Interviewer: The target is a self-protective colicin-like immunity protein from Pasteurellaceae, with the sequence MAKSLMLQYALDFHKGHVPVTQFADLFFDLFYDNKQSSNEEEAAAEATIFLCVDAYSPDVPKDQMEIAELCRMSEMKLRKEVEDALKRANVL

The starting binder is a nanobody, numbered sequentially rather than by an antibody scheme: QVQLVESGGGLVQAGGSLRLSCAASGYTFLIPAMGWFRQAPGKEREGVAAMRTVTGDTLYADSVKGRFTISRDKGKNTVYLQMDSLKPEDTATYYCAAYVVVGRGLHELQWGQGTQVTVSS

Predicted structure:
């Protein structure tokens, strides 16, 4: 129950309470602007979800690098990765 | 800041194999993908292989498919490039690269120092 604020937002997203674009924007800011949880499992989930959120709405690099395309993530994939991360952190 | 250190280059005969390593340190939670580029004398630097941090999904240049394999350690901070069936045209300086988050929707490639691979015929 004593879960990070970031993981509580991720749980709300998993439950369908938050639209994907709003979740991605909010989660990115929360992670980028704040320190991670002192709990190791929570911190790992926070970092994983952050990288998935980053991949969901990346800017395309001006040089059109192939790596940028590798990083792109669909909403369907984002939801799966968030669910898996929450399970690993015992939030779900 | 992310730091990248390559190793494993060398001289090998055509048909041989080499394994390159790249260790990442620093703010590694900002690295959505890592990979390898190469540059031969007089040519532009070209992408060789990349791996996504979260999923492990891979991407290869057509010229190395089936011969090169990118992989990583359990901690995900060290990536490897296994290079098999090497050809003289694989001769190049090989660079580890990290695709690093530097802002919302903003990414930059950060580079290692390079390691020389020379394939003799």
């Amino acid at each position: 129950m004593a879960k990070s604020l970031m993981l509580q937002y991720a749980l709300d997203f998993h439950k369908g309470h938050v639209p994907v674009t709003q979740f991605a924007d909010l989660f990115f800011d929360l992670f980028y602007d704040n320190k991670q949880s002192s709990n190791e499992e929570e911190a790992a989930a926070e970092a994983t979800i952050f990288l998935c959120v980053d991949a969901y709405s990346p800017d395309v690099p001006k040089d059109q690098m192939e790596i940028a395309e590798l990083c792109r993530m669909s909403e369907m994939k984002l939801r799966k990765e968030v669910e898996d991360a929450l399970k690993r952190a015992n939030v779900l | 800041q992310v730091q990248l250190v390559e190793s494993g280059g060398g001289l090998v005969q055509a048909g041989g194999s080499l394994r390159l390593s790249c260790a990442a340190s620093g703010y590694t939670f900002l690295i959505p993908a890592m990979g390898w580029f190469r540059q031969a004398p007089g040519k532009e630097r070209e992408g060789v292989a990349a791996m996504r941090t979260v999923t492990g999904d891979t991407l290869y240049a057509d010229s190395v498919k089936g011969r090169f394999t990118i992989s990583r350690d359990k901690g995900k901070n060290t990536v490897y490039l296994q290079m098999d069936s090497l050809k003289p045209e694989d001769t190049a300086t090989y660079y580890c690269a990290a695709y690093v988050v530097v802002g919302r929707g903003l990414h930059e490639l950060q580079w290692g120092q390079g390691t020389q691979v020379t394939v003799s015929s």

Where does it sit?

Designer: On a mostly helical surface. CDR3 reaches the target's acidic D25, D29 and D54, CDR1 meets its F31, F50 and L51, and CDR2 lies along its L51, I67, L70 and C71. All structures and binding outcomes here are computed, not measured. Each mutant is compared with the template, the best design so far.

Interviewer: What is F29P in CDR1 likely to do to binding?

Designer: Likely nothing. Proline gives up the phenylalanine's packing against target F31, while R104 gains a backbone hydrogen bond to target Y32. The F31 contact seems dispensable.

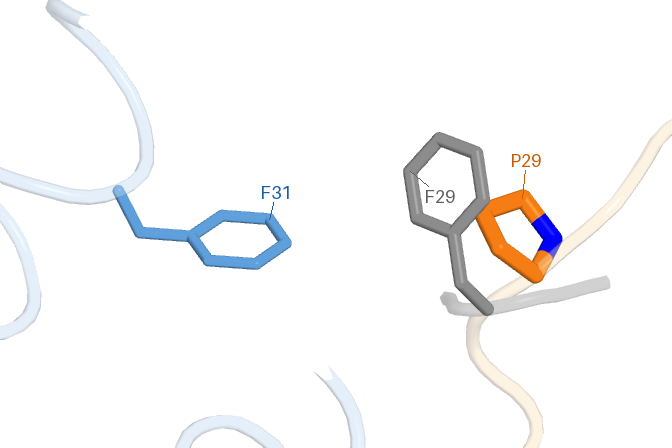
F29P near target F31, with the old side chain gray, the new one orange and the target blue. Only one of the repeated predictions is pictured each time, with dashes for its possible hydrogen bonds; the text follows the consensus of the predictions, so the two can differ.

Interviewer: How do R52Y, D57E, Y99G and L106Y together compare with the template?

Designer: They probably underperform it, and no reliable pose emerges. R52 in CDR2 and Y99 in CDR3 both rest on target C71 in the template, and glycine removes an entire ring, but no single mutation can be blamed.

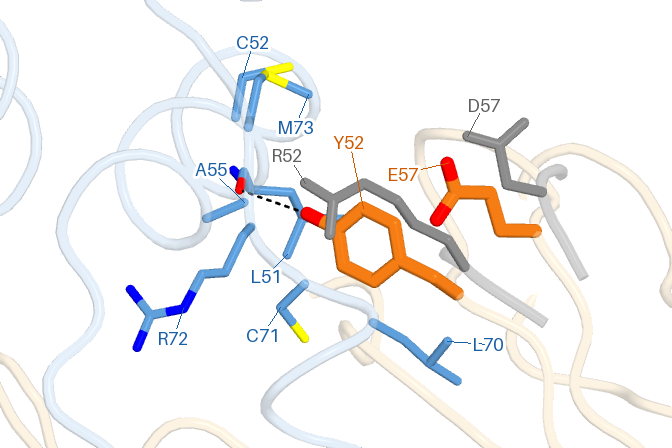
R52Y and D57E near target L70, C71 and R72.

Interviewer: After G105T in CDR3, does the binder attach better?

Designer: No, less well by prediction, with its placement uncertain. G105 only grazes target D59, so the loop may need a backbone shape that glycine allows.

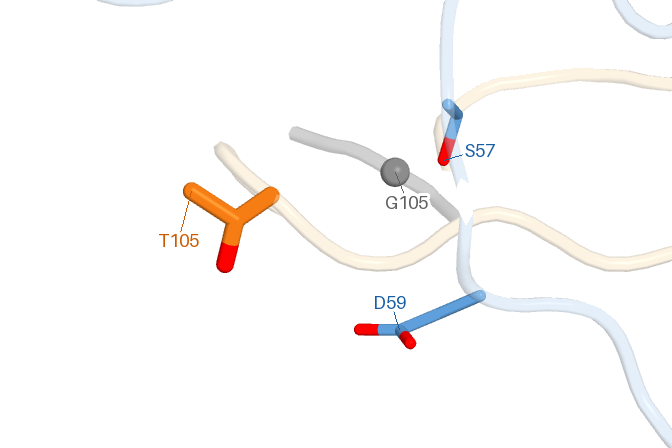
G105T near target S57 and D59.

Interviewer: Does P32A in CDR1 make it a weaker binder?

Designer: No, a stronger one in the prediction, and this becomes the template. Proline presses on target L51 and C71, whereas alanine just brushes them and target D54. Binder V54 also trades target T48 for E81. A smaller, less rigid residue may let the loops settle better.

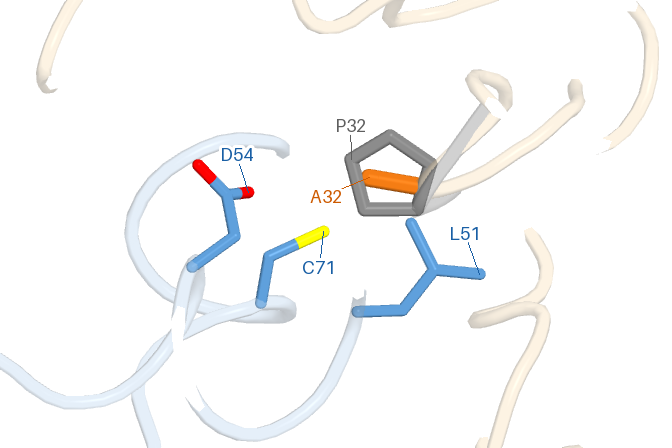
P32A near target L51, D54 and C71.

Interviewer: Does the Y99W mutant bind more tightly?

Designer: No, it is expected to bind just as tightly. Tyrosine covers target I67, A68 and C71, and tryptophan keeps only I67. R52 swaps backbone hydrogen bonds for a salt bridge to target D54, so gains and losses may cancel.

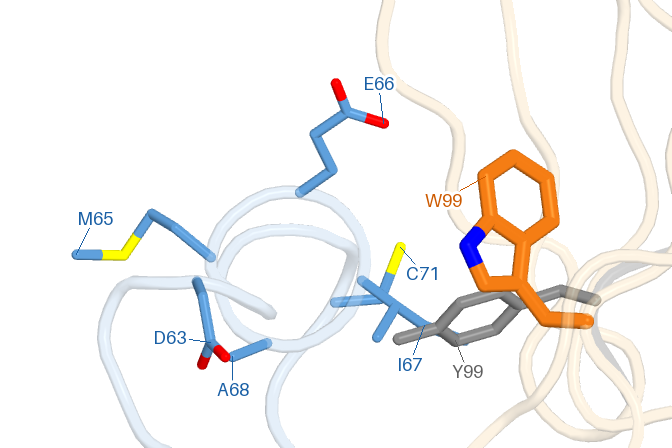
Y99W near target I67, A68 and C71.

Interviewer: What is G105S likely to do?

Designer: Likely diminish binding. Neither residue keeps a steady hold on the target, so contacts don't explain it. With threonine also unfavorable, I infer that this spot needs glycine's flexibility.

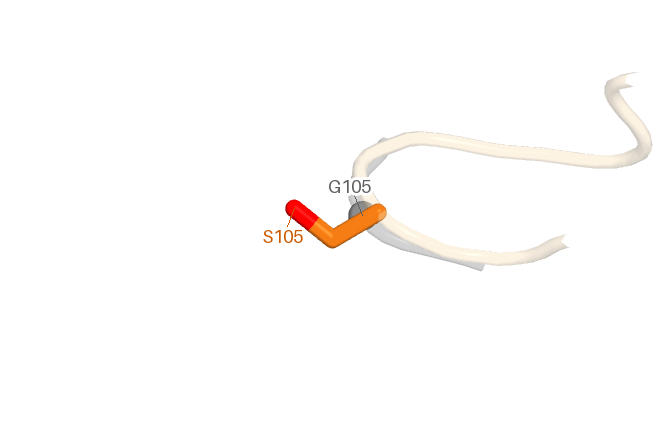
G105S, with no target residue close enough to draw.

Interviewer: How do you rate F29Y, L30F, I31M and H107N together?

Designer: Probably below the template. Y29 moves from target F31 to Q36 and A47, F30 picks up F31, and M31 stays marginal. N107 keeps the hydrogen bond to target D54 but loses histidine's packing there. That loss could matter, though it isn't isolated.

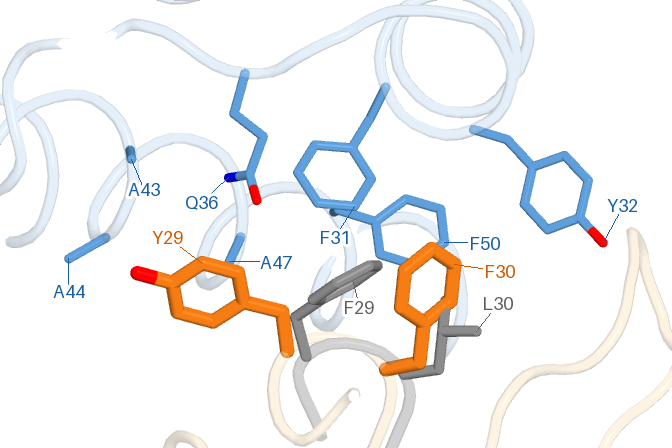
F29Y and L30F near target F31, Y32, Q36, A47 and F50.

Interviewer: Does the binder attach better after V102W in CDR3?

Designer: No, it is modelled to attach less well. Both residues hydrogen-bond to target Y32 through their backbone, so the large ring adds no contact of its own. It may displace other loops, since L30 leaves target Y32 and R52 loses its bond to target C71.

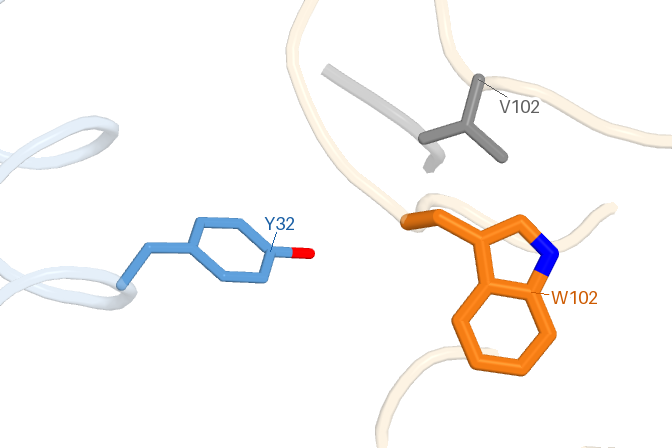
V102W near target Y32.

Interviewer: Do L30K, L59V, Y99N and V102N weaken it?

Designer: Yes, it is predicted to be far weaker, with no dependable pose. In the template, L30 lies on target Y32 and F50, L59 on E66, and Y99 on the I67 patch. Making several hydrophobic positions polar at once plausibly costs too much packing.

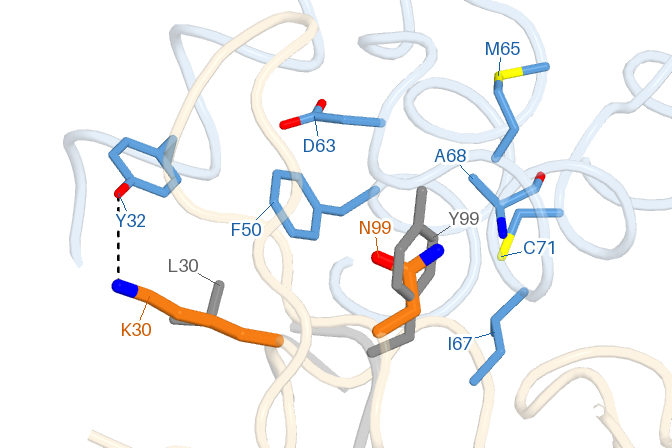
Y99N and L30K near target Y32, F50, I67, A68 and C71.

Interviewer: Does the mutant with V54I, V101L, G103N and R104Y bind more tightly?

Designer: No, far less tightly by prediction, and it cannot be placed with confidence. Tyrosine cannot replace R104's salt bridges to target D25 and D29. The larger residues at 54 and 101 might also crowd target L51 and F50, so the cause is unresolved.

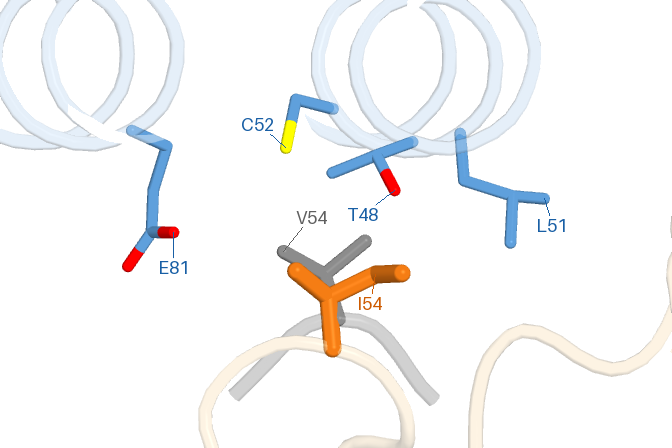
V54I near target T48, L51, C52 and E81.

Interviewer: What should A32K do to binding?

Designer: Likely diminish it. Where alanine makes only light contact, lysine packs against target D54 and C71 and forms a salt bridge with D54. Since alanine also beats proline, small size seems to matter more here than charge pairing.

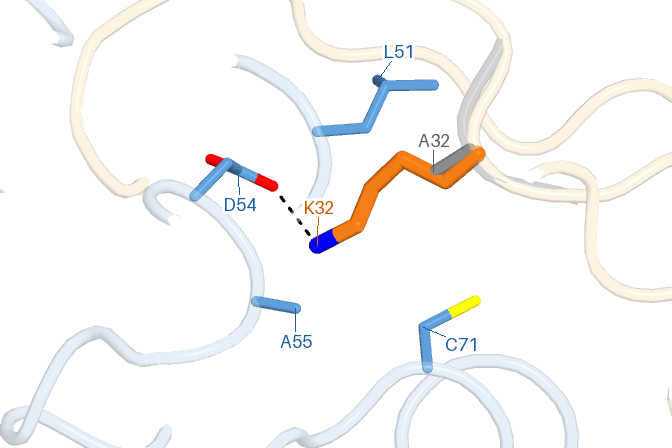
A32K near target L51, D54 and C71.

Interviewer: How do A33I, R52L, V101Y and R104K compare with the template?

Designer: They probably fall far short, and the pose is uncertain. A33 on target I67 and V101 on target F28 and F50 both become bulkier. Leucine lacks R52's hydrogen-bonding group, and lysine keeps R104's charge with fewer bonding options. Any of these could contribute.

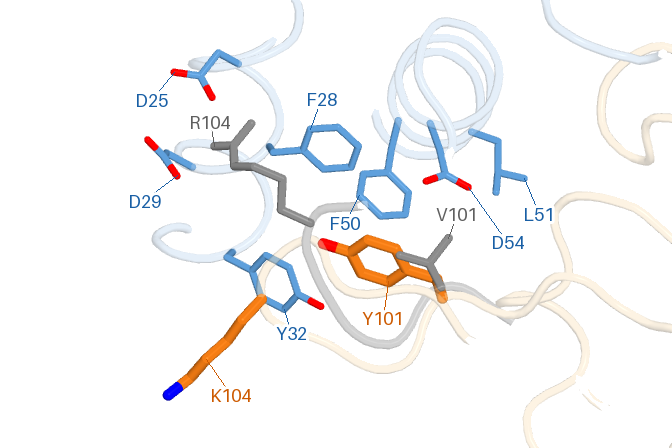
V101Y and R104K near target D25, F28, D29, F50 and D54.

Interviewer: Does it attach better with F29Y alone?

Designer: No, about as before in the prediction. Either ring lies against target F31. This suggests that the earlier mutant containing F29Y suffered from its other mutations or their combination.

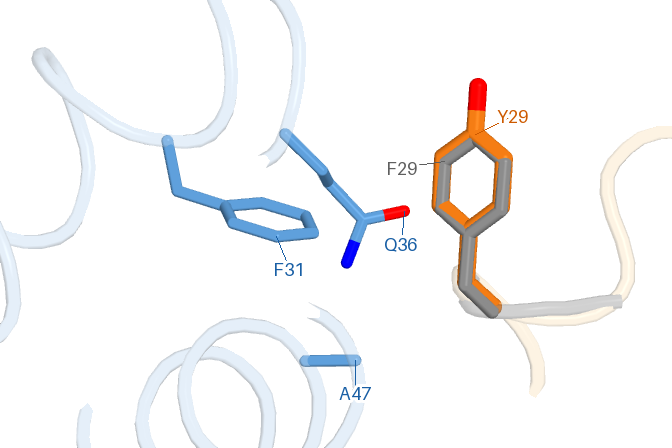
F29Y near target F31, Q36 and A47.

Interviewer: Do L30N, Y99W, L106R and L109Y make it weaker?

Designer: No, it is computed to be stronger, and all four enter the template. W99 adds target V60 to the I67, A68 and C71 patch, and Y109 keeps I67 while hydrogen-bonding to target D63. N30 largely withdraws from target Y32 and F50, as binder Y27 and F29 reach target Q36. Position 106 stays free of steady contact. Y99W alone was neutral, so the gain seems to need something from the others.

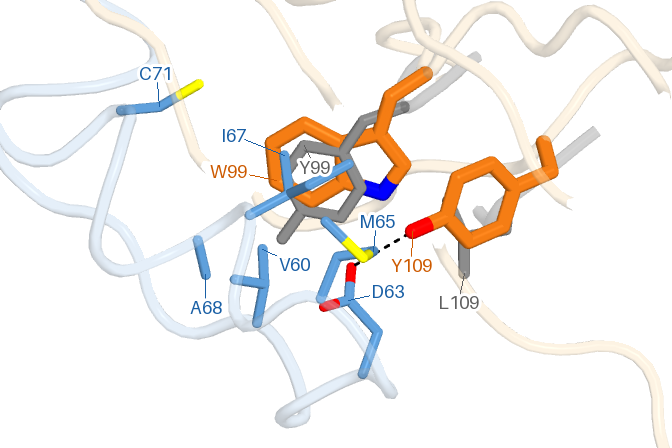
Y99W and L109Y near target V60, D63, I67, A68 and C71.

Interviewer: Does the A50G mutant, in CDR2, bind more tightly?

Designer: No, less tightly in the model. Alanine's methyl group rests on target I67, which glycine scarcely reaches, and Y27's bond to target Q36 also disappears. That small hydrophobic contact appears worth keeping.

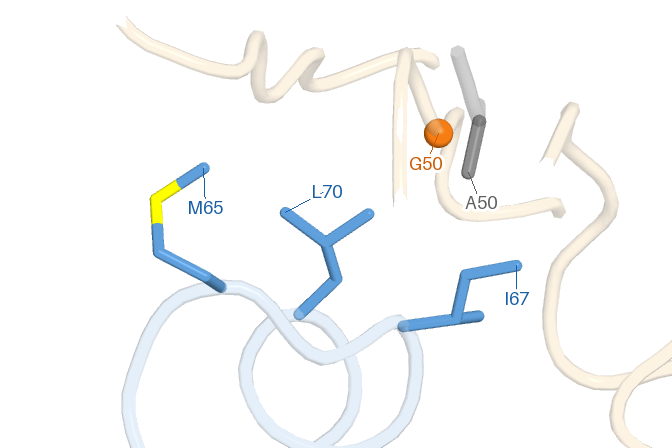
A50G near target M65, I67 and L70.

Interviewer: What is R106T likely to do?

Designer: Likely nothing. Neither side chain stays in touch with the target, which suggests the arginine was not behind the earlier gain. The template keeps R106.

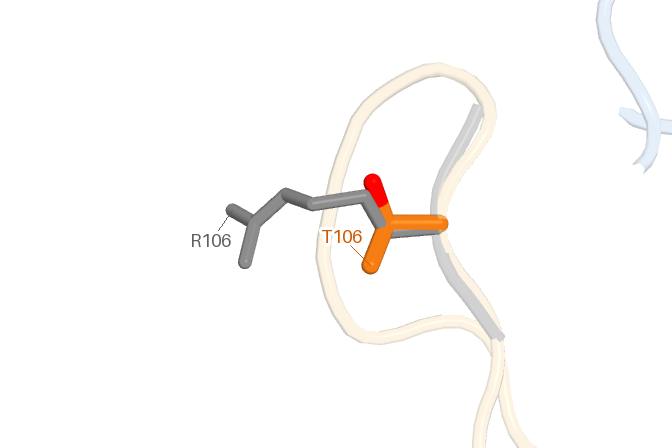
R106T, with no target residue within drawing range.

Interviewer: How does R52G compare with the template?

Designer: It probably outperforms it by a wide margin, and it becomes the template. Arginine hydrogen-bonds to the backbone of target L70, C71 and R72, while glycine hardly touches that stretch. Yet A33 now packs against target I67, V54 against M73 and L59 against L70. Removing the long side chain seems to let its neighbors close in.

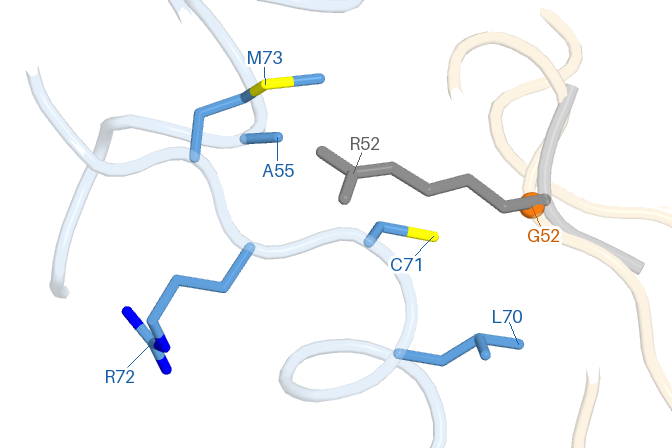
R52G near target L70, C71, R72 and M73.

Interviewer: After D57G in CDR2, does it attach better?

Designer: No, it is expected to attach less well. Both residues merely skim target L70, and T55 even gains a hydrogen bond to that residue's backbone. The contacts don't account for the drop, though another glycine might leave CDR2 too loose.

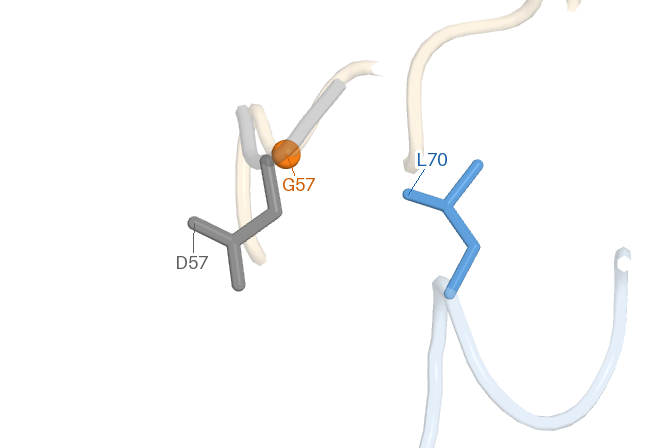
D57G near target L70.

Interviewer: Which design comes out best overall?

Designer: The one carrying L30N, P32A, R52G, Y99W, L106R and L109Y. It is predicted to bind far better than the start, with a confidently modelled interface. Its sequence is QVQLVESGGGLVQAGGSLRLSCAASGYTFNIAAMGWFRQAPGKEREGVAAMGTVTGDTLYADSVKGRFTISRDKGKNTVYLQMDSLKPEDTATYYCAAWVVVGRGRHEYQWGQGTQVTVSS

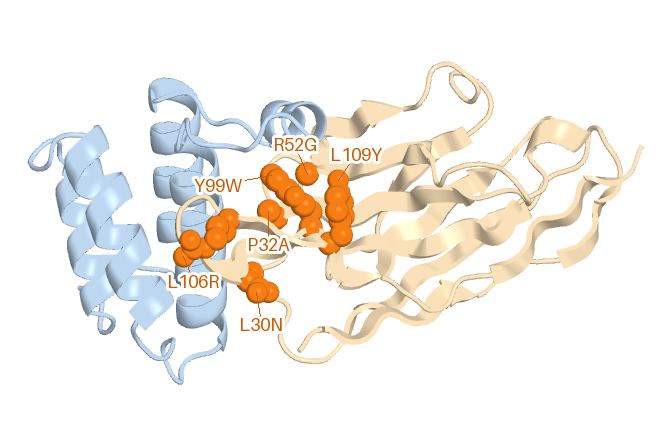
The final complex, with the target pale blue, the binder pale orange and the side chains that differ from the start as orange spheres.

Interviewer: So what does this target want from a binder?

Designer: The predictions favor close hydrophobic packing with polar anchors around it. In the best design, W99 covers target I67, A68 and C71, V101 sits on target F28 and F50, and V54 and L59 meet target L51, M73 and L70. R104 pairs with target D25 and D29, while H107, Y27 and the V102 backbone hydrogen-bond to target D54, Q36 and Y32 respectively. The roles of several of these rest on modelled contacts, not on single mutations.

The clearest preferences are for small residues: alanine at binder positions 32 and 50, and glycine at 52 and 105. Positions 29 and 106 look tolerant. The predictions argue against lysine at 32, tryptophan at 102, glycine at 50 or 57, and replacing several central contacts at once. An extra salt bridge or hydrogen bond seems to count for less here than room for the loops to fit closely.